# An antibody Fv against a Flavobacteriales sorting domain protein

The target is a secretion system C-terminal sorting domain-containing protein from Flavobacteriales, and the sequence used here may be one domain of it. The site is a surface of strands bordered by loops, where hydrophobic side chains mix with charged and polar ones.

Target sequence: MRNIIFFIFYIFIGITQLSAQTGTRHNPMSLQNEEKVVLISPNPATNQITVNASKVSTKVNSIAIYSIIGNEVLNIRPESNTVVMNVANLKKGKYIVKTFFSNGNSEVTTLIKN

The binder is an antibody Fv of 240 residues, made of a heavy and a light variable domain.

Starting sequences: VH: QVQLQESGPGLVKPSETLSLTCTVSGGSITDEFVDWGWIRQPPGKGLEWIGSILLGVIREYNPSLKSRVTISVDTSKNQFSLKMNSMTAADTAVYYCARLSSERGRSSGLPVGPAFDYWGQGTLVTVSS VL: QSALTQPPSVSGAPGQRVAISCTGSSANIGPDAKPHWYQQLPRTAPKLLIYGGSNRPSGVPDRFSGSQSGTSASLVITGLQPEDEADYFCQSFDSSNDQEVFGTGTKVTVL

Predicted complex (target, then binder):
């Protein structure tokens, strides 16, 4: 219901808890749910990756890499939507790459480091 | 359909730690497309974002609070929690949990930025000796 | 620093138009960063009213509208009704420090 987003302009006592009520929709599924705009290559990686968000005009504001348990291991503020990152010093394993856009949207991608 | 409910003590003594829990129904707290956040509001004042968690592990914090705040997750209960150390009278506020998610305002390939689209009812926390 | 500035209050008679400004900076309001608006009725949680500058969630009356120019945004309420008496907050993402930022809040009083 918000967008399920559900908002109320009526006066109720005790009924203003978030009954979610229910009901639906235009088409709006999030782009994040159906089409990714950030591509990372190579993946698996050895020394460096290219983070490519050139499909959209919204600026990449930051890119952070986290270990699978959530420790931040790299963070950069690029000036381009195509970004080369040195990952040679990361230990072998899985990582989460979080790309932040200037509008606050983000996209996460699993990175495999060899 | 997503519902959030805060729980925890309403009274905390100065210097002690606040511990609050948010129970989520109608959505998964490990959804890769949504963040789960804490916001507070001192009585008669505005809203302050405390922090958010994504995937149960990636945390973002308000820099002014970061030294005192930990957000964590219990995936088996679909809950996320706030701990805030060293409470003072200035921390007296209503504390809200909320979902931070993108919605469609469709004009291009990337959605508009995320908004706090579902909120808990809020819980008043008073810091008093 | 990264605050969104709103007037503390605005007022209008029933049926009138009121406008609430939200003034930021290039780091938090612009073509890529369009503010959201929340309505907070007395003693309730905030509720999302406008998102992405101008979009209304389902159930929000069309007398609420949002617009944006430069580093400022505006919420307009036409046909003001007594139930519109509430606090209104804008909110955006601040790209200089990757924070969620709320405006200072505006109380709307219906005369």
């Amino acid at each position: 219901m918000r967008n399920i987003i559900f908002f109320i302009f009526y006066i109720f006592i005790g009924i203003t808890q978030l009954s979610a009520q229910t009901g639906t929709r235009h088409n709006p599924m999030s782009l994040q749910n159906e089409e990714k705009v950030v591509l990372i290559s190579p993946n698996p990686a050895t020394n460096q990756i290219t983070v490519n968000a050139s499909k959209v005009s919204t600026k990449v504001n930051s890119i952070a890499i986290y270990s699978i348990i959530g420790n931040e291991v790299l963070n950069i503020r690029p000036e381009s939507n195509t970004v080369v990152m040195n990952v040679a010093n990361l230990k072998k394993g899985k990582y989460i790459v979080k790309t932040f856009f200037s509008n606050g949207n983000s996209e996460v991608t699993t990175l495999i480091k060899n | 359909q997503v519902q959030l409910q805060e729980s925890g003590p309403g009274l905390v003594k100065p210097s002690e730690t606040l511990s609050l829990t948010c129970t989520v129904s109608g959505g998964s707290i490990t959804d890769e497309f949504v963040d789960w956040g804490w916001i507070r509001q001192p009585p008669g004042k505005g809203l302050e974002w405390i922090g958010s968690i994504l995937l149960g592990v990636i945390r973002e914090y308000n820099p002014s609070l970061k030294s005192r705040v930990t957000i964590s997750v219990d995936t088996s209960k679909n809950q996320f929690s706030l701990k805030m150390n060293s409470m003072t009278a200035a921390d007296t506020a209503v504390y809200y949990c909320a979902r931070l998610s993108s919605e469609r305002g469709r004009s291009s390939g990337l959605p508009v930025g995320p908004a706090f689209d579902y909120w808990g009812q809020g819980t008043l926390v008073t810091v008093s000796s | 620093q990264s605050a969104l500035t709103q007037p503390p209050s605005v007022s209008g008679a029933p049926g009138q138009r009121v406008a609430i400004s939200c003034t930021g900076s290039s780091a938090n309001i612009g073509p890529d960063a369009k503010p959201h608006w929340y309505q907070q009725l007395p003693r309730t949680a905030p509720k999302l009213l406008i998102y992405g500058g101008s979009n209304r969630p389902s159930g929000v009356p069309d007398r609420f509208s949002g617009s944006q120019s430069g580093t400022s945004a505006s919420l307009v309420i036409t046909g003001l009704q007594p139930e519109d008496e509430a606090d209104y907050f804008c909110q955006s993402f601040d790209s200089s420090n990757d924070q969620e930022v709320f405006g200072t809040g505006t109380k709307v009083t219906v005369l």

All structures here are predicted, and every verdict on binding is computed from them rather than measured. Numbering is sequential along each chain shown. Binder residues are marked heavy or light, and all others belong to the target. Each design is made from, and compared with, the best so far, called the baseline.

At the start, heavy L55, heavy V57 and heavy I58 of CDR-H2 cover a patch formed by target Y66, I69, G70 and I96. Heavy E60 forms a salt bridge with target K98, and heavy E32 forms one with target K36. CDR-H3 lies against target V56, T58 and F101 and hydrogen-bonds to N103 and N105. Light F93 and light D98 meet the target around F100.

## The strand surface and the CDR-H3 tip

The first design changes I to R at heavy position 58, and its predicted affinity stands far below that of the baseline. The isoleucine rests on target Y66 and I96, two strand residues that offer an aromatic ring and a branched hydrocarbon. With arginine, the binder cannot be placed reliably, so its new contacts are unknown. A likely cause is that a long, charged side chain must shed water to sit on this largely nonpolar patch. The isoleucine stays.

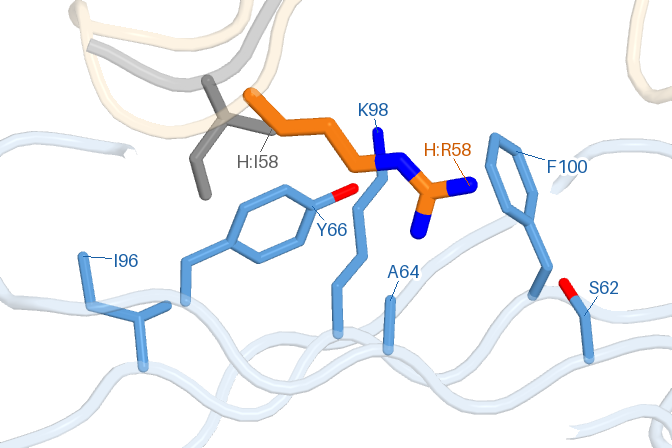
I to R at heavy position 58, with the variant laid onto the earlier pose, showing the old side chain in gray, the new one in orange and target residues including Y66, I96 and K98 in blue. Each close-up shows one of several predicted models, with close polar atoms joined by dashes; the discussion ignores those that don't recur across predictions.

With P to L at heavy position 111, the modelled association with the target seems to improve. The proline, in CDR-H3, makes backbone hydrogen bonds to target N103 and N105. Leucine bonds through its backbone to T58 and N103, and its side chain also settles against V56, T58 and F101. The pose shifts, and neighbouring heavy L110 gives up its contacts with T58 and F101. This hydrophobic cluster is probably better filled from heavy position 111, and the design becomes the baseline.

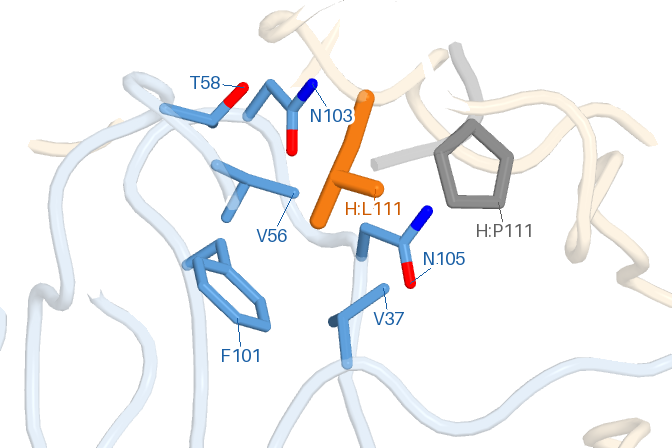
P to L at heavy position 111 among target V56, T58, F101 and N103, with the old binder laid onto the new pose.

## The heavy-chain loops and the target's loops

G to A at heavy position 26 is flagged as possibly making no difference to predicted affinity. Neither residue holds a lasting contact with the target from this part of CDR-H1. The pose does move: heavy R106 gains a salt bridge with target E35 but approaches the like charge of K55, and heavy F33 leaves target E34. These distant differences bring no net benefit, and the change is not kept.

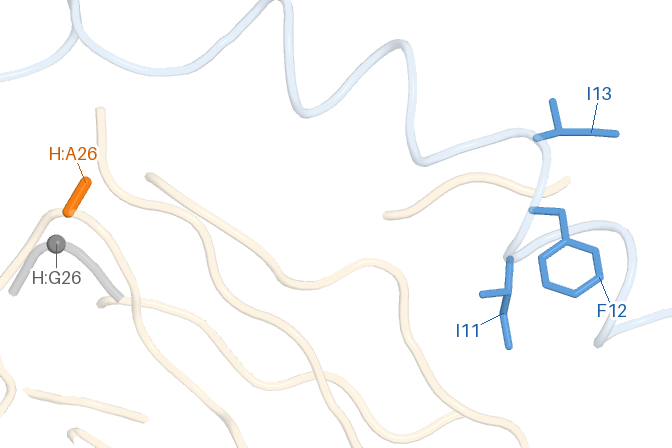
G to A at heavy position 26, shown with target I11, F12 and I13.

The next design combines V to Y at heavy position 34, S to N at heavy position 102 and R to K at heavy position 104. With these changes, affinity is expected to increase. Heavy S102 hydrogen-bonds to target N105, whereas asparagine reaches the backbone of S106. Heavy K104 keeps the arginine's bond to that backbone and its salt bridge with E107, adding packing against V37 and E107 and a hydrogen bond to N105. Heavy position 34 has no persistent contact before or after.

As the pose shifts, light F93 and light S95 lose their packing on target S102. The richer contacts of CDR-H3 may explain the gain, but no single change can be credited. All three pass into the baseline.

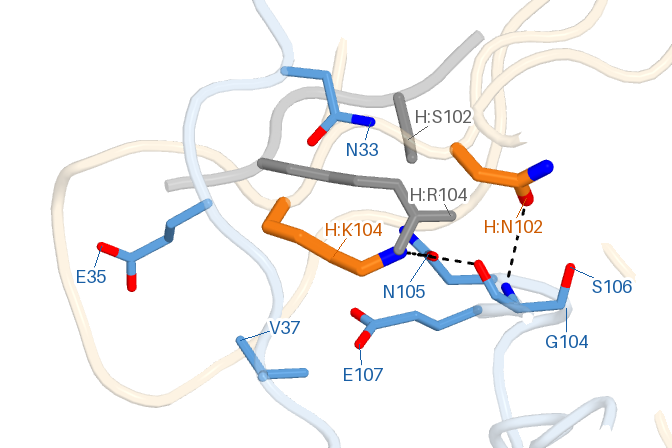
R to K at heavy position 104 and S to N at heavy position 102, near target V37, N105, S106 and E107.

For E to M at heavy position 103, the takeaway is that predicted binding improves. Glutamate lies against target Q32 and bonds through its backbone to N105. Methionine instead meets L31, and the match of a flexible nonpolar side chain with a leucine plausibly accounts for the gain. In the shifted pose, heavy Y34 now rests on target Q32 and E34 and hydrogen-bonds to E34. Heavy L54 leaves target K98, and heavy K104 leaves V37 and N105. The methionine is carried forward.

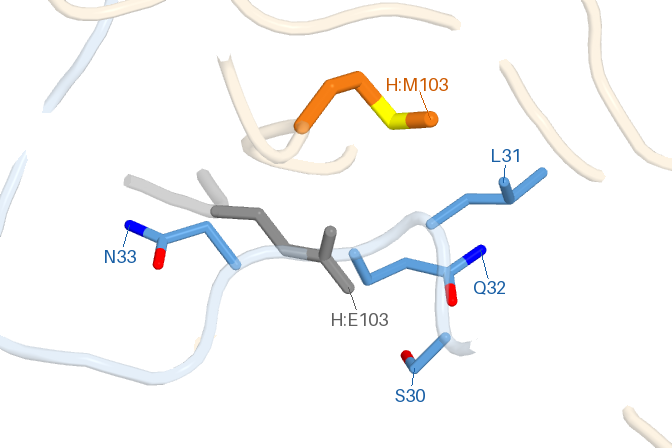
E to M at heavy position 103, beside target S30, L31, Q32 and N33.

V to I at heavy position 57 is classed as affinity-neutral in the prediction. Valine already covers target I69 and G70, and the larger isoleucine extends the contact to I68. The extra contact with this loop appears to be worth little, so the baseline keeps valine.

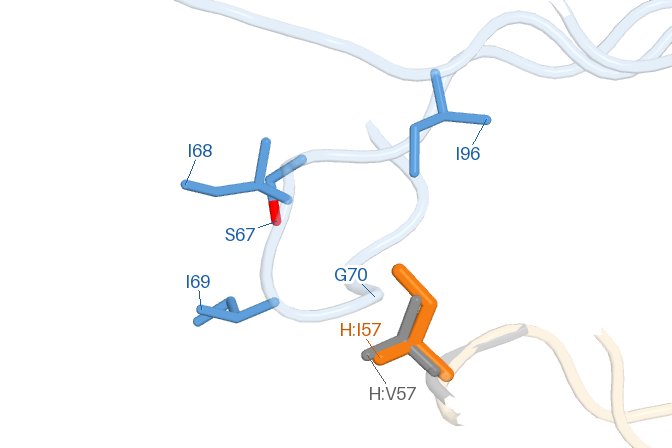
V to I at heavy position 57, beside target I68, I69 and G70.

## Polar contacts and the loop around target Q32

Another design changes K to N at heavy position 104, G to L at heavy position 113 and D to Q at light position 98. Its computed affinity stands far below the baseline's. In the baseline, heavy K104 runs along target S30 to N33, bonding to the backbones of S30 and L31. Heavy G113 only grazes N103 and N105. Light D98 forms a salt bridge with R77, hydrogen-bonds to N61 and leans on F100.

The variant yields no dependable pose. Asparagine may be too short to follow the loop, leucine may crowd the space left by glycine, and glutamine lacks the charge that pairs with R77. These possible causes cannot be separated, and none of the changes is kept.

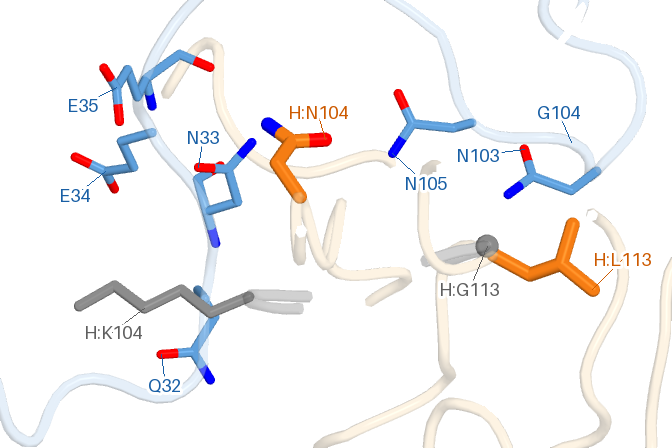
K to N at heavy position 104 and G to L at heavy position 113, with the variant laid onto the earlier pose near target Q32, N33, N103 and N105.

With D to T at heavy position 117, the predicted association seems to hold. Aspartate hydrogen-bonds to target Q32, while threonine simply rests against it. Q32 picks up a hydrogen bond from heavy R99 and a contact with heavy S101, which may compensate. The baseline is unchanged.

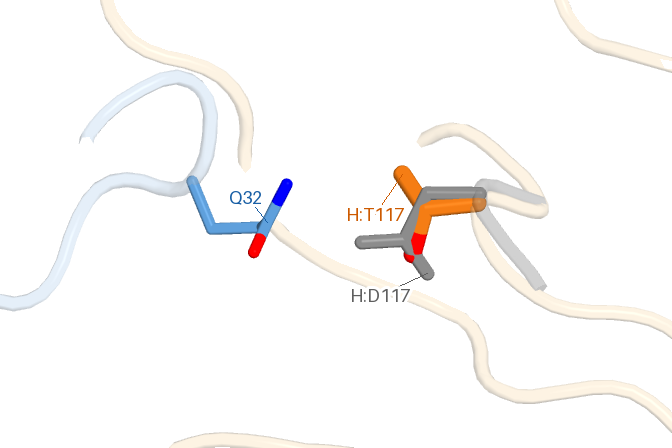
D to T at heavy position 117, next to target Q32.

F to H at heavy position 33 is flagged for a possible large loss of predicted affinity. The phenyl ring lies against target E34 and K36, whose side chains offer hydrocarbon stems beneath their charged ends. The smaller, more polar histidine only brushes N33. The pose shifts, and heavy Y34 loses its contact with Q32 and its hydrogen bond to E34. Phenylalanine seems to seat this stretch of CDR-H1, and it stays.

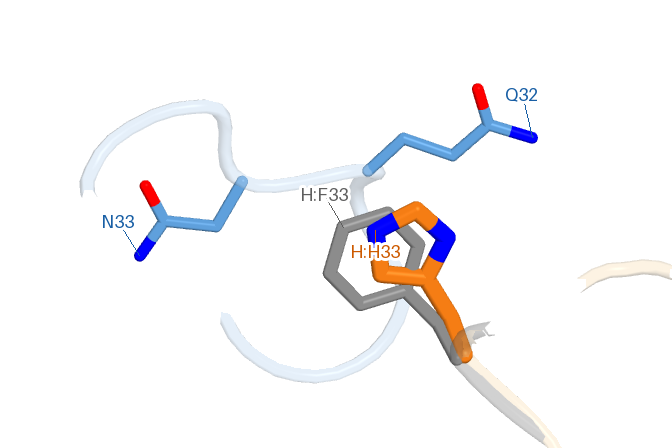
F to H at heavy position 33 near target Q32 and N33, with the old binder laid onto the new pose.

Given M to V at heavy position 103, affinity is expected to decrease. Methionine reaches target L31, but the short, branched valine meets the polar Q32 and N33 instead. In the altered pose, heavy F33 comes off K36 and heavy Y34 off Q32, and new contacts elsewhere do not make up the difference. The position appears to need reach as well as nonpolar character, so methionine is retained.

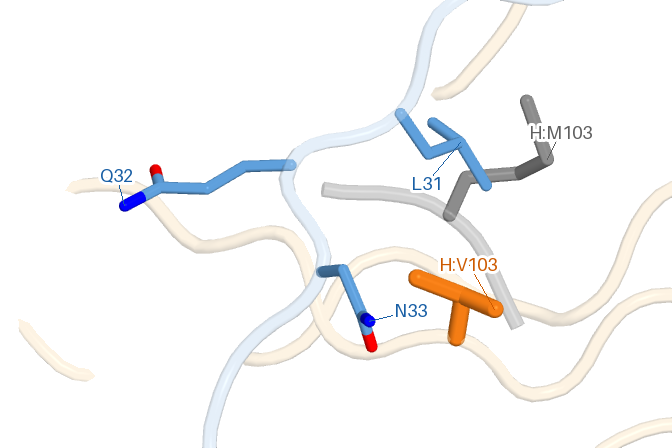
M to V at heavy position 103 near target L31, Q32 and N33, with the old binder laid onto the new pose.

## Target K98 and the loops at T58 and S102

The finding for L to E at heavy position 54 is that modelled binding deteriorates sharply. Leucine makes only a glancing contact with target V108, whereas glutamate forms a salt bridge with K98. Heavy D35 also pairs with K98 as the pose shifts, while heavy F33 loses K36 and heavy Y34 loses its bond to E34. The lysine already has a partner in heavy E60, and gathering more acids around it may cost more than the new bridges return. Leucine stays.

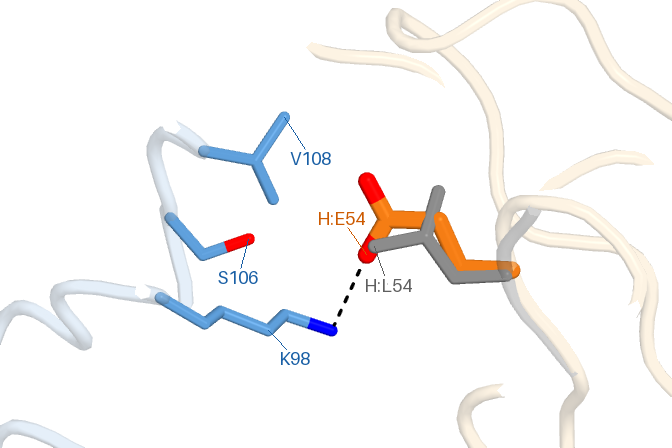
L to E at heavy position 54 near target K98, S106 and V108, with the old binder laid onto the new pose.

S to Q at light position 95 counts as neutral for predicted affinity. Serine lies at the edge of contact with target N61 and S102, and the longer glutamine reaches far enough to rest on S102. Heavy K104 also gains a bond to the backbone of target P28. Neither addition shows in the outcome, and the change is set aside.

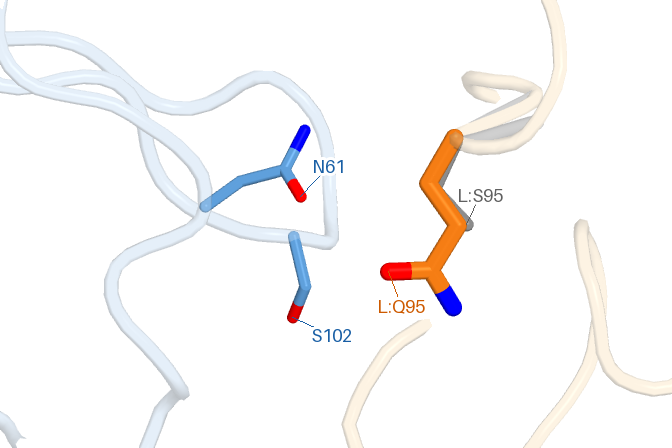
S to Q at light position 95, near target N61 and S102.

After L to P at heavy position 111, which restores the starting residue, predicted affinity stands far below the baseline's. Leucine here contacts target V37, V56, T58, F101 and N105, with backbone bonds to T58 and N103. Proline keeps only the packing on V56 and N105 and the bond to N103. Heavy N102 also loses its bonds to N33 and N105. The reversal supports the idea that this cluster needs filling, and leucine remains.

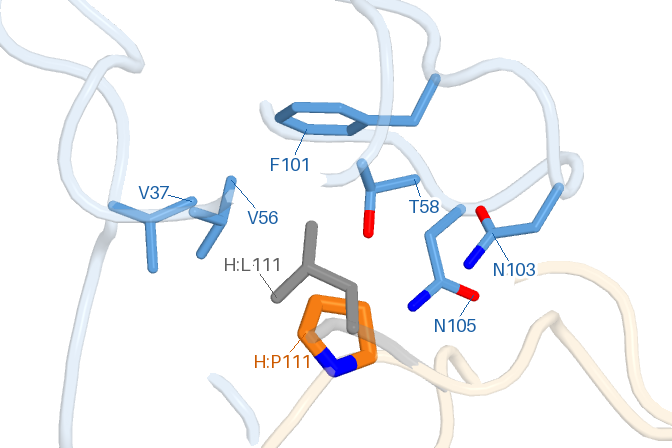
L to P at heavy position 111, among target V37, V56, T58, F101, N103 and N105.

With L to I at heavy position 110, the computed association seems to hold steady. Both isomers merely skim target S57 and T58. With heavy L111 occupying the cluster, the branching of its neighbour appears to matter little. The change is not adopted.

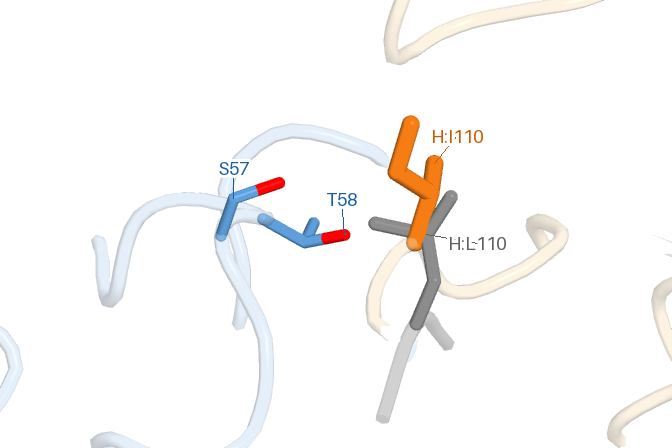
L to I at heavy position 110, beside target S57 and T58.

For E to Y at heavy position 60, the prediction flags a possible large affinity loss. Glutamate forms a salt bridge with target K98. Tyrosine lies against that lysine and hydrogen-bonds to both it and Y66, but offers no countercharge. The pose shifts, separating heavy Y34 from its packing on Q32 and E34. The lost charge, the added bulk or both probably outweigh the new bonds, and glutamate is kept.

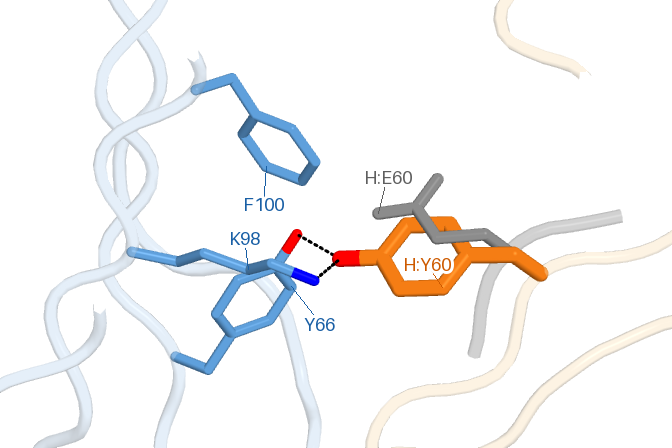
E to Y at heavy position 60, near target Y66, K98 and F100.

In the case of L to F at heavy position 54, affinity is predicted to fall steeply. Where leucine scarcely reaches target V108, phenylalanine presses on both V108 and K98. The lysine loses its salt bridge with heavy E60 and pairs with heavy D35. Both glutamate and phenylalanine at this position thus alter the partners of K98, which suggests that leucine is favored because it leaves that arrangement alone. The baseline stands.

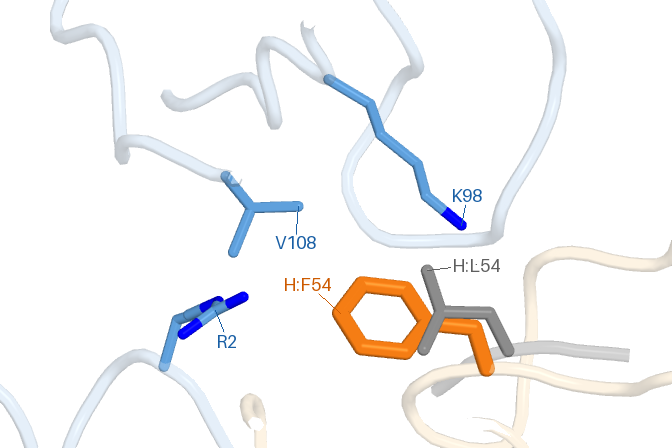
L to F at heavy position 54, shown with target R2, K98 and V108.

## The interface as a whole

The best design overall is the baseline reached with E to M at heavy position 103. It also carries V to Y at heavy position 34, S to N at heavy position 102, R to K at heavy position 104 and P to L at heavy position 111, with the light chain unchanged. Its interface is modelled with confidence, and its predicted binding is far better than that of the start.

Final sequences: VH: QVQLQESGPGLVKPSETLSLTCTVSGGSITDEFYDWGWIRQPPGKGLEWIGSILLGVIREYNPSLKSRVTISVDTSKNQFSLKMNSMTAADTAVYYCARLSNMKGRSSGLLVGPAFDYWGQGTLVTVSS VL: QSALTQPPSVSGAPGQRVAISCTGSSANIGPDAKPHWYQQLPRTAPKLLIYGGSNRPSGVPDRFSGSQSGTSASLVITGLQPEDEADYFCQSFDSSNDQEVFGTGTKVTVL

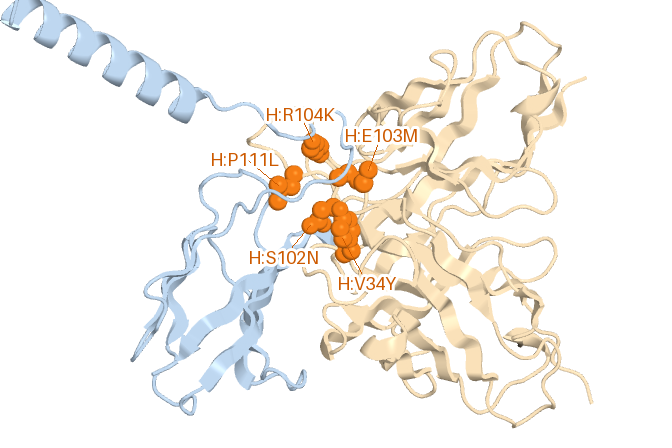
The whole final complex, with the target in pale blue, the binder in pale orange and the side chains that differ from the start as orange spheres.

The predictions favor nonpolar side chains fitted to particular patches: leucine at heavy 111 for target V56, T58 and F101, isoleucine at heavy 58 for Y66 and I96, a long methionine at heavy 103 for L31, and phenylalanine at heavy 33 for E34 and K36. They also favor an acid at heavy 60 opposite K98, with a modest, uncharged leucine at heavy 54. Heavy Y34, heavy N102 and heavy K104 supply hydrogen bonds but are supported only as a group. Heavy G113 and light D98 look worth keeping, although neither is tested alone.

The predictions disfavor arginine at heavy 58, proline at heavy 111, histidine at heavy 33, a short valine at heavy 103, tyrosine at heavy 60, and an acid or an aromatic ring at heavy 54. The changes tried at heavy 26, 57, 110 and 117 and at light 95 make little difference. Around target K98 especially, the predictions favor preserving the existing charge pair over adding contacts.